Side-chain substitutions in an antibody Fv modelled against a Pseudofrankia protein

The starting design was an antibody Fv, modelled in complex with a helicase-associated domain-containing protein from an unclassified Pseudofrankia, possibly a single domain of that protein. All structures and binding changes described here were computed, and none was measured.

Target sequence: MSAPPDPAAEAEAAEFERGLHAIRVHAAGHGTTEVPHGYVDESGFPLAVWVAVQREAHLEQRLGDARRAALVRLPGWRWLWRLSARLDRCDLLRPHSELENDSSQAR

Starting design: VH: QVQLVESGGGSVQPGRSLRLSCEASGFTGRESLLHWVRQPPGKGLEWVSSIVSTPSFIAYADSVKGRFTISRDNARNSLYLQMNSLRLEDTAFYYCAKEDINFSPSQPDFFYWGQGTLVTVSS VL: QSVLTQPPSASGTPGQRVTISCSGSSSKIGGLGVYWYQQLPGTAPKLLIYRNDKRPSGVPDRFSGSRSGTSASLAISGLRSEDEADYYCAARDKDNFFYMVFGTGTKVTVL

Co-folded model of the target and the binder:
């Protein structure tokens, strides 16, 4: 290793671990890793946005292998938003979100 | 450092349209909420719409739903507000704002504002 | 549309302490933290306090924030003429990260 630890990289890793903990708690309490649009969990963590960030990183091939492996182990984890659950046609119109379909989390 | 510059304001008659732009620079590398916030002259601030920079999640205030559309262009680092069916009460300074999304309470929050662009709706 | 309630004005002489209240529902004030913005005449707002009581770098420690229940407060100690501005509190809904609400605003006058 030729460089000192990057404080920003350490902070980003801690944020991933907090999100992973939060989605695990959510799944344990609700039986699913699906969250409502804008959802903030009981601890104040913006869980819906965090889930979306991980999904987008995966779709853009920016999500590292270790993180991908941790997420796919979650019960019911999906890489794509469920289109019908996200559509309120009066409130939220996003073309690329509407084109996404459910995908299996085959192992 | 983050800089935000709005443009596209002007005077229009009720029922017409305008498109606002916000050019952004100096991004911190964190995921962001991008906002439009308006302020009628001599009055207070009112949130209008937000979009998450990646992925693109969108929300609108009830007063503008169905009439305004927020969007962004990642290649140009730009945020837009398409304002259709404008009403007298839409008269305001429109600010672009950027909020870094903070998933850790040990980190500071960052919130940046542009200088605003005036939209006047009058007959 | 939901708003947070602030007094319309507050005033003090140089060196005094001025406090500004902000009240609203428990889902907003009692949720994810209260933010305060300073808007000097003719300028854009600037973040002054985040998550109830924290100051960004560069904000003097004479600005302080607090929250109790469904009420939040901004205090300006050692009031200076450059503090003459409009002050807005803000919060988002604890159940939906995207929905923001601002306070009605308080004009601070330095006498």
């Amino acid at each position: 290793m030729s460089a000192p630890p990057d404080p920003a990289a350490e902070a980003e890793a801690a944020e991933f671990e907090r999100g992973l903990h939060a989605i695990r708690v959510h799944a344990a309490g609700h039986g699913t890793t699906e969250v409502p649009h804008g959802y903030v969990d009981e601890s104040g963590f913006p869980l819906a946005v965090w889930v979306a960030v991980q999904r987008e990183a995966h779709l853009e091939q920016r999500l590292g292998d270790a993180r991908r492996a941790a997420l796919v182990r979650l019960p019911g984890w999906r890489w794509l938003w469920r289109l019908s659950a996200r559509l309120d046609r009066c409130d939220l119109l996003r073309p690329h979100s509407e084109l996404e379909n459910d995908s299996s989390q085959a192992r | 450092q983050v800089q935000l510059v709005e443009s596209g304001g002007g005077s229009v008659q009720p029922g017409r349209s305008l498109r606002l732009s916000c050019e952004a620079s100096g991004f911190t590398g964190r995921e962001s909420l991008l906002h439009w916030v308006r302020q009628p002259p001599g009055k207070g601030l009112e949130w209008v719409s937000s979009i998450v920079s990646t992925p693109s999640f969108i929300a609108y205030a009830d007063s503008v739903k169905g009439r305004f559309t927020i969007s962004r262009d990642n290649a140009r680092n730009s945020l837009y507000l398409q304002m259709n069916s404008l009403r007298l009460e839409d008269t305001a300074f429109y600010y672009c704002a950027k909020e870094d999304i903070n998933f850790s309470p040990s980190q500071p929050d960052f919130f940046y504002w542009g200088q605003g662009t005036l939209v006047t709706v009058s007959s | 549309q939901s708003v947070l309630t602030q007094p319309p004005s507050a005033s003090g002489t140089p060196g005094q302490r001025v406090t500004i209240s902000c009240s609203g529902s428990s889902s907003k004030i009692g949720g994810l933290g209260v933010y305060w913005y300073q808007q000097l005449p003719g300028t854009a707002p600037k973040l002054l306090i985040y998550r109830n009581d924290k100051r960004p770098s560069g904000v003097p420690d004479r600005f302080s924030g607090s929250r109790s229940g469904t009420s939040a407060s901004l205090a300006i100690s050692g009031l200076r003429s450059e503090d003459e501005a409009d002050y807005y509190c803000a919060a988002r809904d604890k159940d939906n990260f995207f929905y923001m609400v601002f306070g009605t605003g308080t004009k601070v006058t330095v006498l």

Numbering is sequential along each chain. Binder residues and substitutions carry the prefix VH or VL, and residues without a prefix belong to the target.

In the starting model, VH F103 of CDR-H3 lay among E15, F45, P46, V49, W50 and V53, and made a backbone hydrogen bond to R18. Nearby, VH I101 met V49, VH S104 met E15 and VH P105 met R18. In CDR-H2, VH F57 rested against H37, A52 and W81, and VH T54 against E56, while VH E31 of CDR-H1 reached V53. The light chain covered the target loop running from H37 to P46 with VL L32, VL F97 and VL F98, and a main-chain hydrogen bond joined VL F97 to G38.

1. VH F57E was predicted to be strongly beneficial and became the running best. The phenylalanine had lain against H37, A52 and W81, whereas the glutamate only grazed H37 and A52. The Fv shifted, and VL N96 gained a hydrogen bond to the backbone of H37. Since direct contact at the substituted position decreased, the benefit may have come from removing a bulky ring and letting the Fv settle differently.

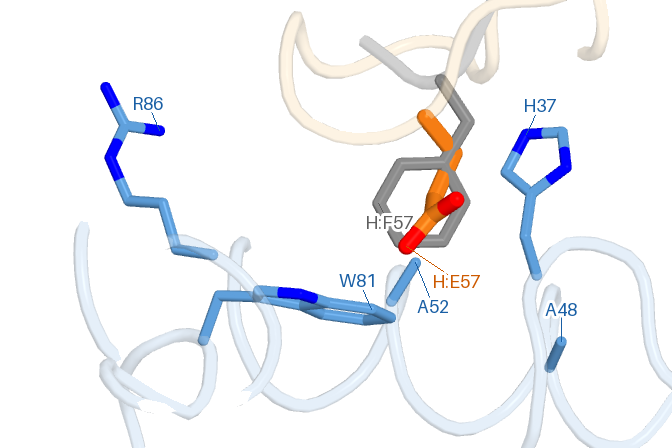
VH F57E near target H37, A52 and W81, with the old side chain in gray, the new one in orange and target residues in blue. Only one of the repeated predictions is pictured each time, with dashes for its possible hydrogen bonds; the text goes by what most predictions agree on, which may be fewer bonds.

2. VH S104G/VL F97I gave a large predicted loss. VH S104 had contacted E15, and VL F97 had covered V40, P46 and V49 while bonding to G38. The variant could not be placed reliably on the target. Glycine may have loosened CDR-H3, or isoleucine may have covered the nonpolar patch less well than a flat ring.

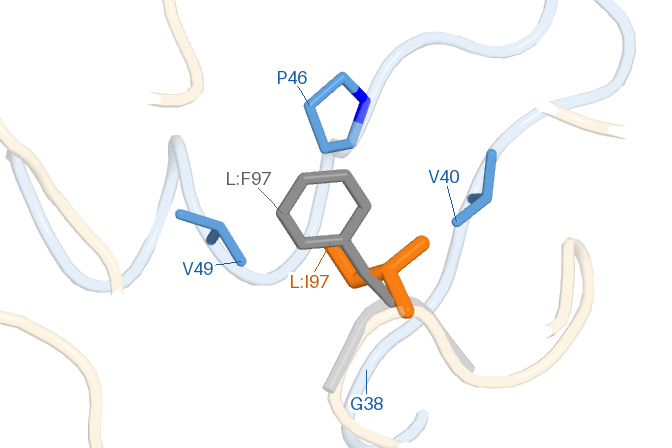
VL F97I beside target G38, V40, P46 and V49, with the variant laid onto the earlier pose.

3. VH R30L/VL D95Y/VL F98N was expected to be a much weaker binder, and its position on the target was uncertain. VH R30 had only brushed E15, and VL D95 the G38 to V40 stretch, but VL F98 had rested on H37, G38 and V49. Exchanging that ring for a small polar amide was a plausible cause, although it was not tested alone.

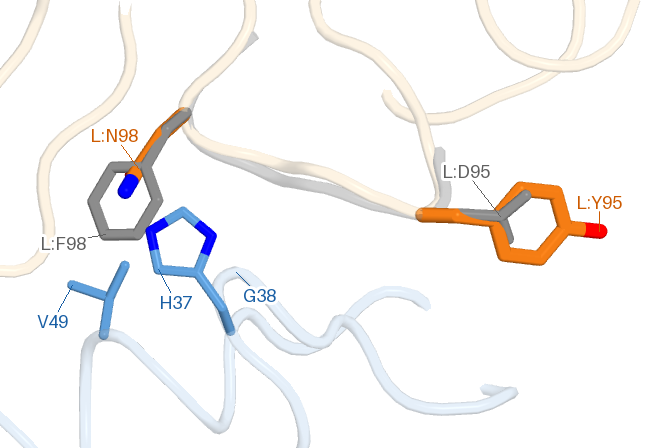
VL D95Y and VL F98N near target H37, G38 and V49, superimposed on the earlier pose.

4. VH S56L/VH S104A/VL L32M was predicted to be strongly deleterious. The original residues had contacted E56, E15 and V40, respectively. Both serine replacements removed a hydroxyl from beside a target carboxylate, which may have been unfavorable, but no dependable arrangement of the complex emerged to show this.

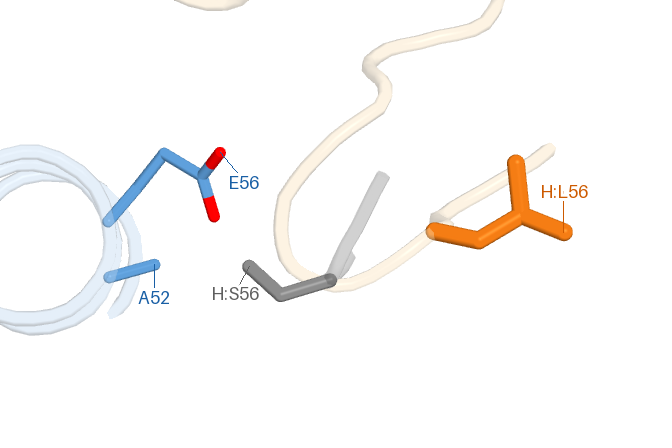
VH S56L beside target A52 and E56.

5. A large predicted loss also followed VH I58R/VH F103I/VL L32E, which had no well-defined binding mode. VH I58 had made a backbone hydrogen bond to H37. The other two substitutions took the ring out of the site lined by F45, P46, V49 and W50 and put a charge where leucine had met V40. Either could have spoiled a nonpolar contact.

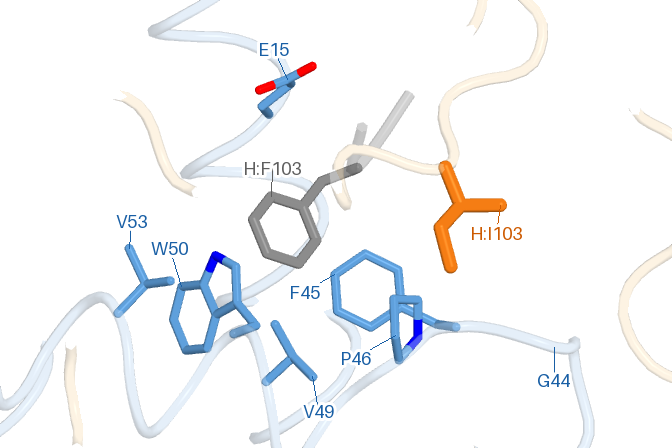
VH F103I among target E15, F45, P46, V49, W50 and V53, shown on the earlier pose.

6. VL L32V was expected to be a weaker binder than the running best. Leucine had sat against V40, but valine, one carbon shorter, scarcely reached V40 and G44. A new hydrogen bond from VH S56 to W81 did not compensate. This single substitution suggested that the position needed reach as well as nonpolar character.

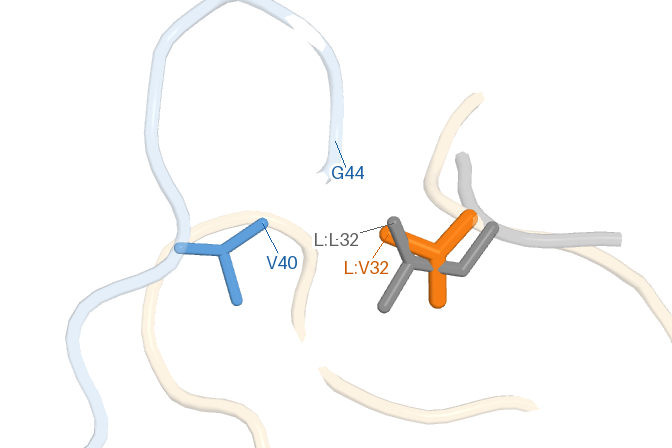
VL L32V beside target V40 and G44.

7. VH V52L was predicted to be deleterious. Valine had lightly touched V53, and leucine spread toward V49, A52 and V53 without settling firmly on any of them, while VH E57 moved against A52. The contacts gave no clear explanation, although a larger side chain may have fitted poorly beside this target helix.

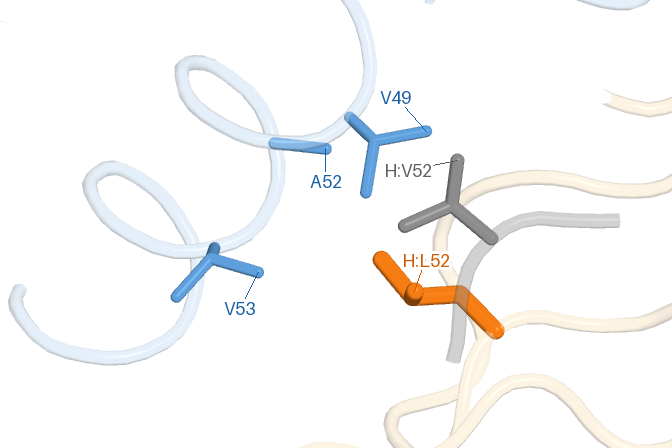
VH V52L facing target V49, A52 and V53.

8. VH I101L/VL N96T produced a predicted loss. Leucine kept the contact that VH I101 had made with V49. VL N96, however, had formed hydrogen bonds to H37, including its backbone, and had lain against G38, whereas threonine only skimmed G38. The missing amide was the likelier cause, and new contacts from VH E57 to A52 and the G38 backbone did not offset the change.

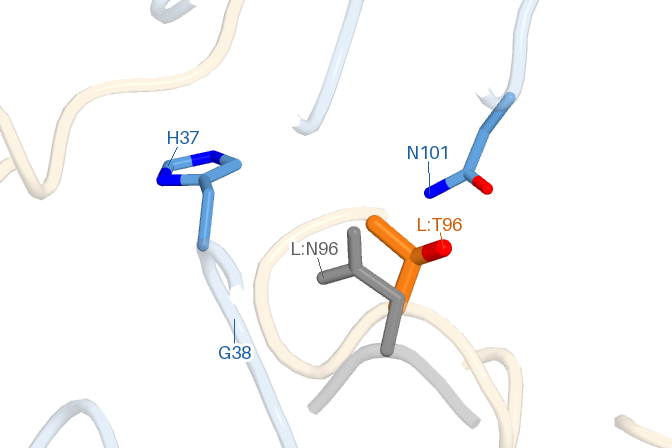
VL N96T beside target H37 and G38.

9. VH P55A/VH S56P brought a predicted gain and became the running best. VH P55 had hardly touched E56, but alanine fitted against A52 and V53, and the new proline kept the serine's contact with E56. As the Fv shifted, VH E57 gained contact with A52 and a salt bridge to R89. The salt bridge from VH E31 to R62 was lost, as were the close contacts of VH I101 with V49 and VH F103 with V53. Moving the proline along by one residue may have shaped CDR-H2 to suit the helix.

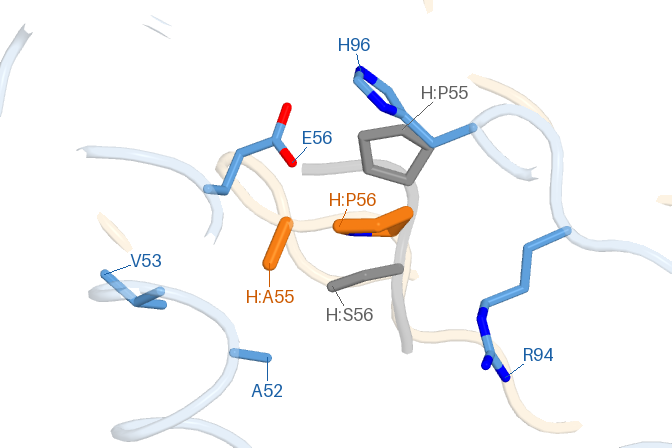
VH P55A and VH S56P near target A52, V53 and E56.

10. VH P56H/VL F97M was expected to weaken binding. Histidine contacted R94 where proline had met E56. Methionine preserved the main-chain bond to G38 and the contacts with V40 and P46. The Fv moved, gaining contacts from VH I101 to V49 and VH S104 to R18, but losing those from VH S104 to E15, VL L32 to G44 and VL N96 to the H37 backbone. Removing proline's constraint on the loop may have driven this rearrangement.

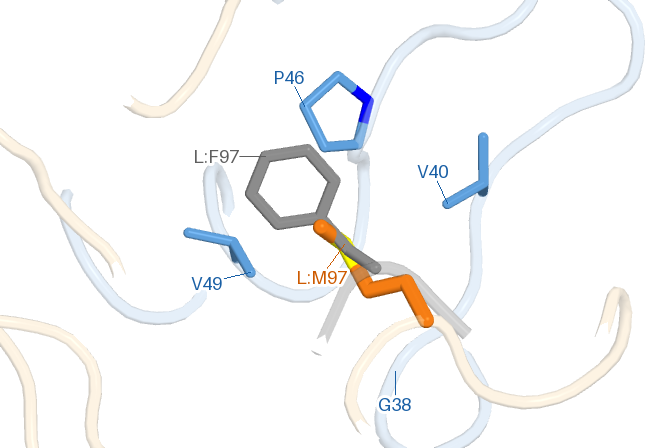
VL F97M beside target G38, V40, P46 and V49.

11. For VH F103L/VL D95Q/VL F98L, the predicted loss was large and no credible complex was obtained. VL D95 had been peripheral, but VH F103 had lain among E15, F45, P46 and W50, and VL F98 against H37, G38 and V49. Leucine kept both sites nonpolar, so ring size or shape may have mattered at one or both.

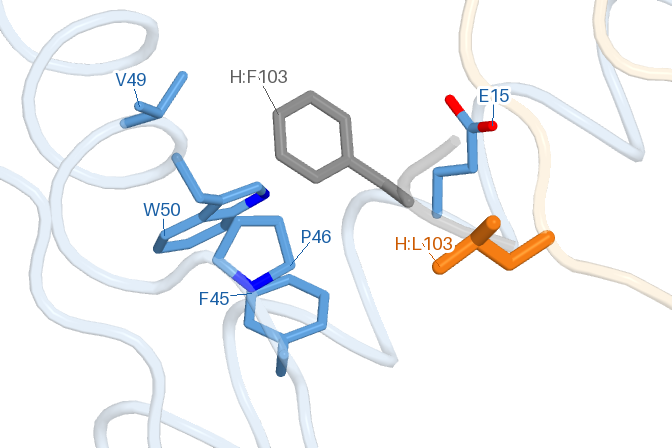
VH F103L among target E15, F45, P46, V49 and W50, overlaid on the earlier pose.

12. VH I51F/VH I101S/VL K94I was expected to bind far more weakly, and its placement was unresolved. VH I51 had made no consistent target contact, VH I101 had just reached P46 and V49, and VL K94 had grazed V40. Such slight contacts did not explain the outcome, which may have reflected disturbed loop structure.

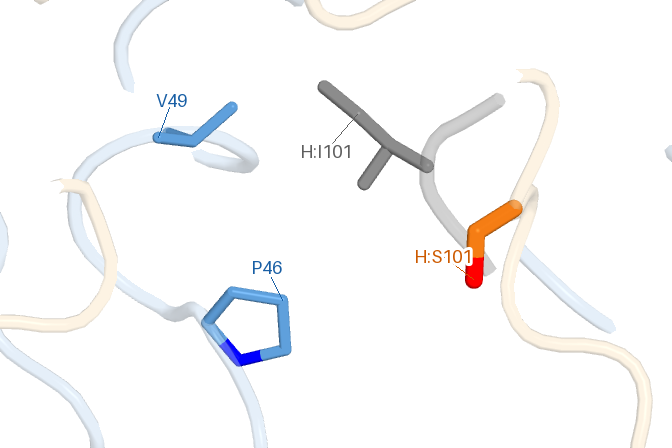
VH I101S near target P46 and V49, placed on the earlier pose.

13. VH I58Q/VH F103D was predicted to be severely deleterious, with no trustworthy binding geometry. The hydrogen bond from VH I58 to H37 used the binder's backbone, which glutamine could in principle have supplied. Aspartate was the more likely problem, since it replaced a ring beside F45, P46 and W50 with a negative charge close to E15.

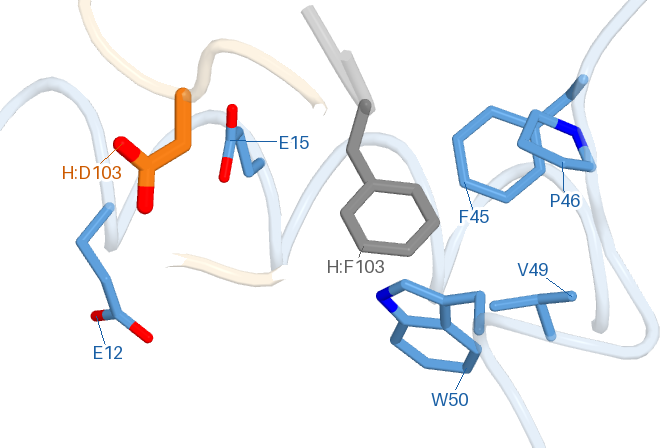
VH F103D near target E12, E15, F45, P46 and W50, drawn on the earlier pose.

14. VH T54V was predicted to be neutral and was not retained. Threonine had lightly touched V53, E56 and R62. Valine, similar in shape but nonpolar, pressed against V53, while the Fv shifted and VH A55 lost its own contact with V53. One contact seemed simply to have replaced another.

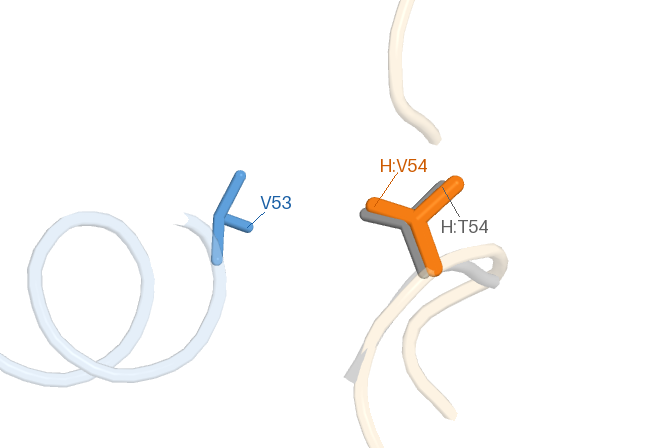
VH T54V beside target V53.

15. VH G29F/VH T54V/VL F97T led to a large predicted loss and could not be positioned with confidence. Because VH T54V alone had been neutral, suspicion fell on the other two substitutions. VH G29 had no lasting target contact, but phenylalanine may have strained its loop. Threonine offered much less nonpolar surface to V40 and P46 than VL F97 had.

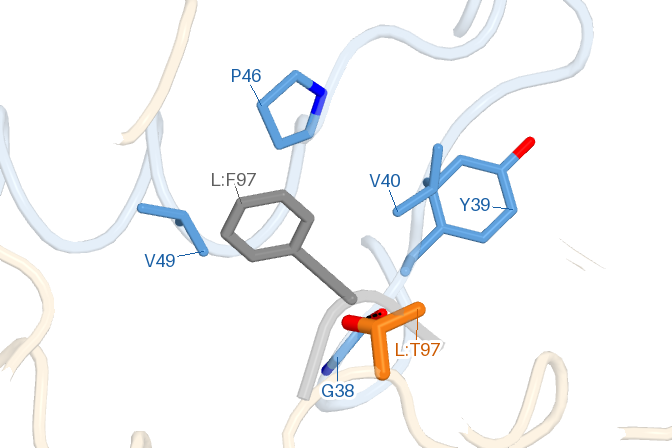
VL F97T beside target G38, V40 and P46.

16. VH I58F/VH P105Y/VH S106A was expected to be a stronger binder and became the running best. VH F58 kept the backbone hydrogen bond to H37 and added contact with P95, a suitable partner for an aromatic ring. VH P105 had rested on R18, whereas tyrosine only brushed G44, and neither VH S106 nor its replacement made steady contact. The Fv shifted, bringing VH K65 against D91. The new contacts offered a plausible explanation, but no substitution could be credited individually.

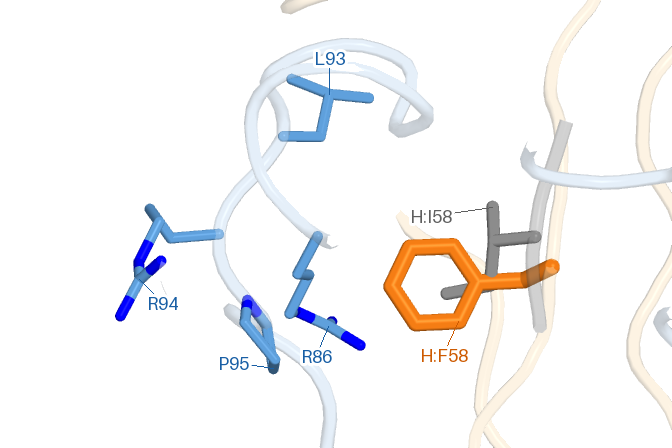
VH I58F near target L93, R94 and P95.

17. VH V52I/VL Y99D was predicted to be deleterious. Isoleucine contacted V49 as valine had, while aspartate lost the tyrosine's slight contact with D91 and may have been repelled by it. In the shifted complex, VL D95 gained a main-chain bond to V40, and VL F97 exchanged V40 for V49. The links from VH K65 to D91 and VL N96 to the H37 backbone disappeared. Enlarging VH V52 may again have contributed.

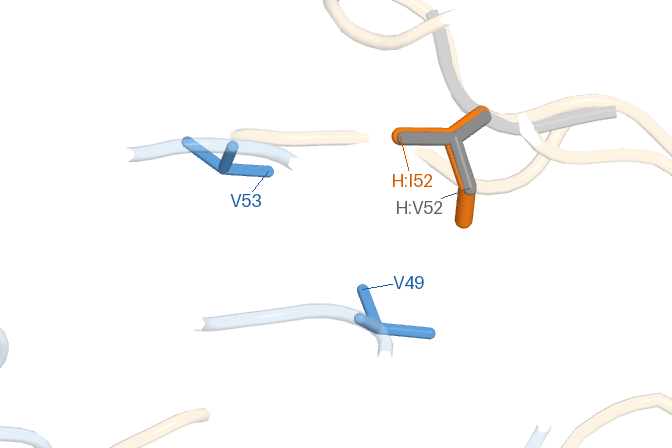
VH V52I facing target V49 and V53.

The best design overall was variant 16, carrying VH F57E/VH P55A/VH S56P/VH I58F/VH P105Y/VH S106A and an unchanged light chain. It was expected to bind much more strongly than the starting design, and its interface was modelled with confidence.

Final design: VH: QVQLVESGGGSVQPGRSLRLSCEASGFTGRESLLHWVRQPPGKGLEWVSSIVSTAPEFAYADSVKGRFTISRDNARNSLYLQMNSLRLEDTAFYYCAKEDINFSYAQPDFFYWGQGTLVTVSS VL: QSVLTQPPSASGTPGQRVTISCSGSSSKIGGLGVYWYQQLPGTAPKLLIYRNDKRPSGVPDRFSGSRSGTSASLAISGLRSEDEADYYCAARDKDNFFYMVFGTGTKVTVL

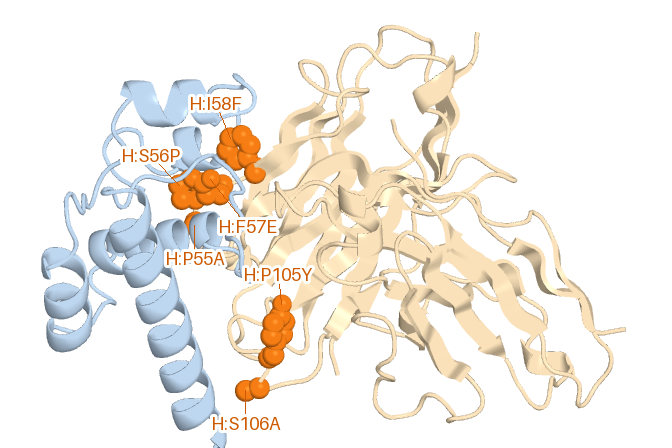
The final complex, with the target in pale blue, the binder in pale orange and the side chains that differ from the start as orange spheres.

Taken together, the predictions favored an aromatic ring at VH 103, against E15, F45, P46, V49 and W50. Along the H37 to P46 loop, they favored phenylalanines at VL 97 and VL 98, the reach of VL L32 toward V40, and the hydrogen-bonding amide of VL N96 at H37. Every variant that replaced one of these three phenylalanines fared worse, although each also carried other substitutions.

Against the helix bearing V49, A52, V53 and E56, the preferred side chains were compact: VH V52, VH A55 and VH P56. Glutamate was strongly favored over phenylalanine at VH 57, beside A52 and W81. The final model also engaged the target's D91 to L99 segment, through VH F58 at P95 and framework residues including VH Y60, VH K65 and VH R19, which formed a salt bridge with E98. Those framework positions were never varied.

The predictions argued against enlarging VH V52, shortening VL L32 or restoring a phenylalanine at VH 57. With less certainty, they also disfavored removing the other interface rings and placing acidic side chains beside E15, V40 or D91.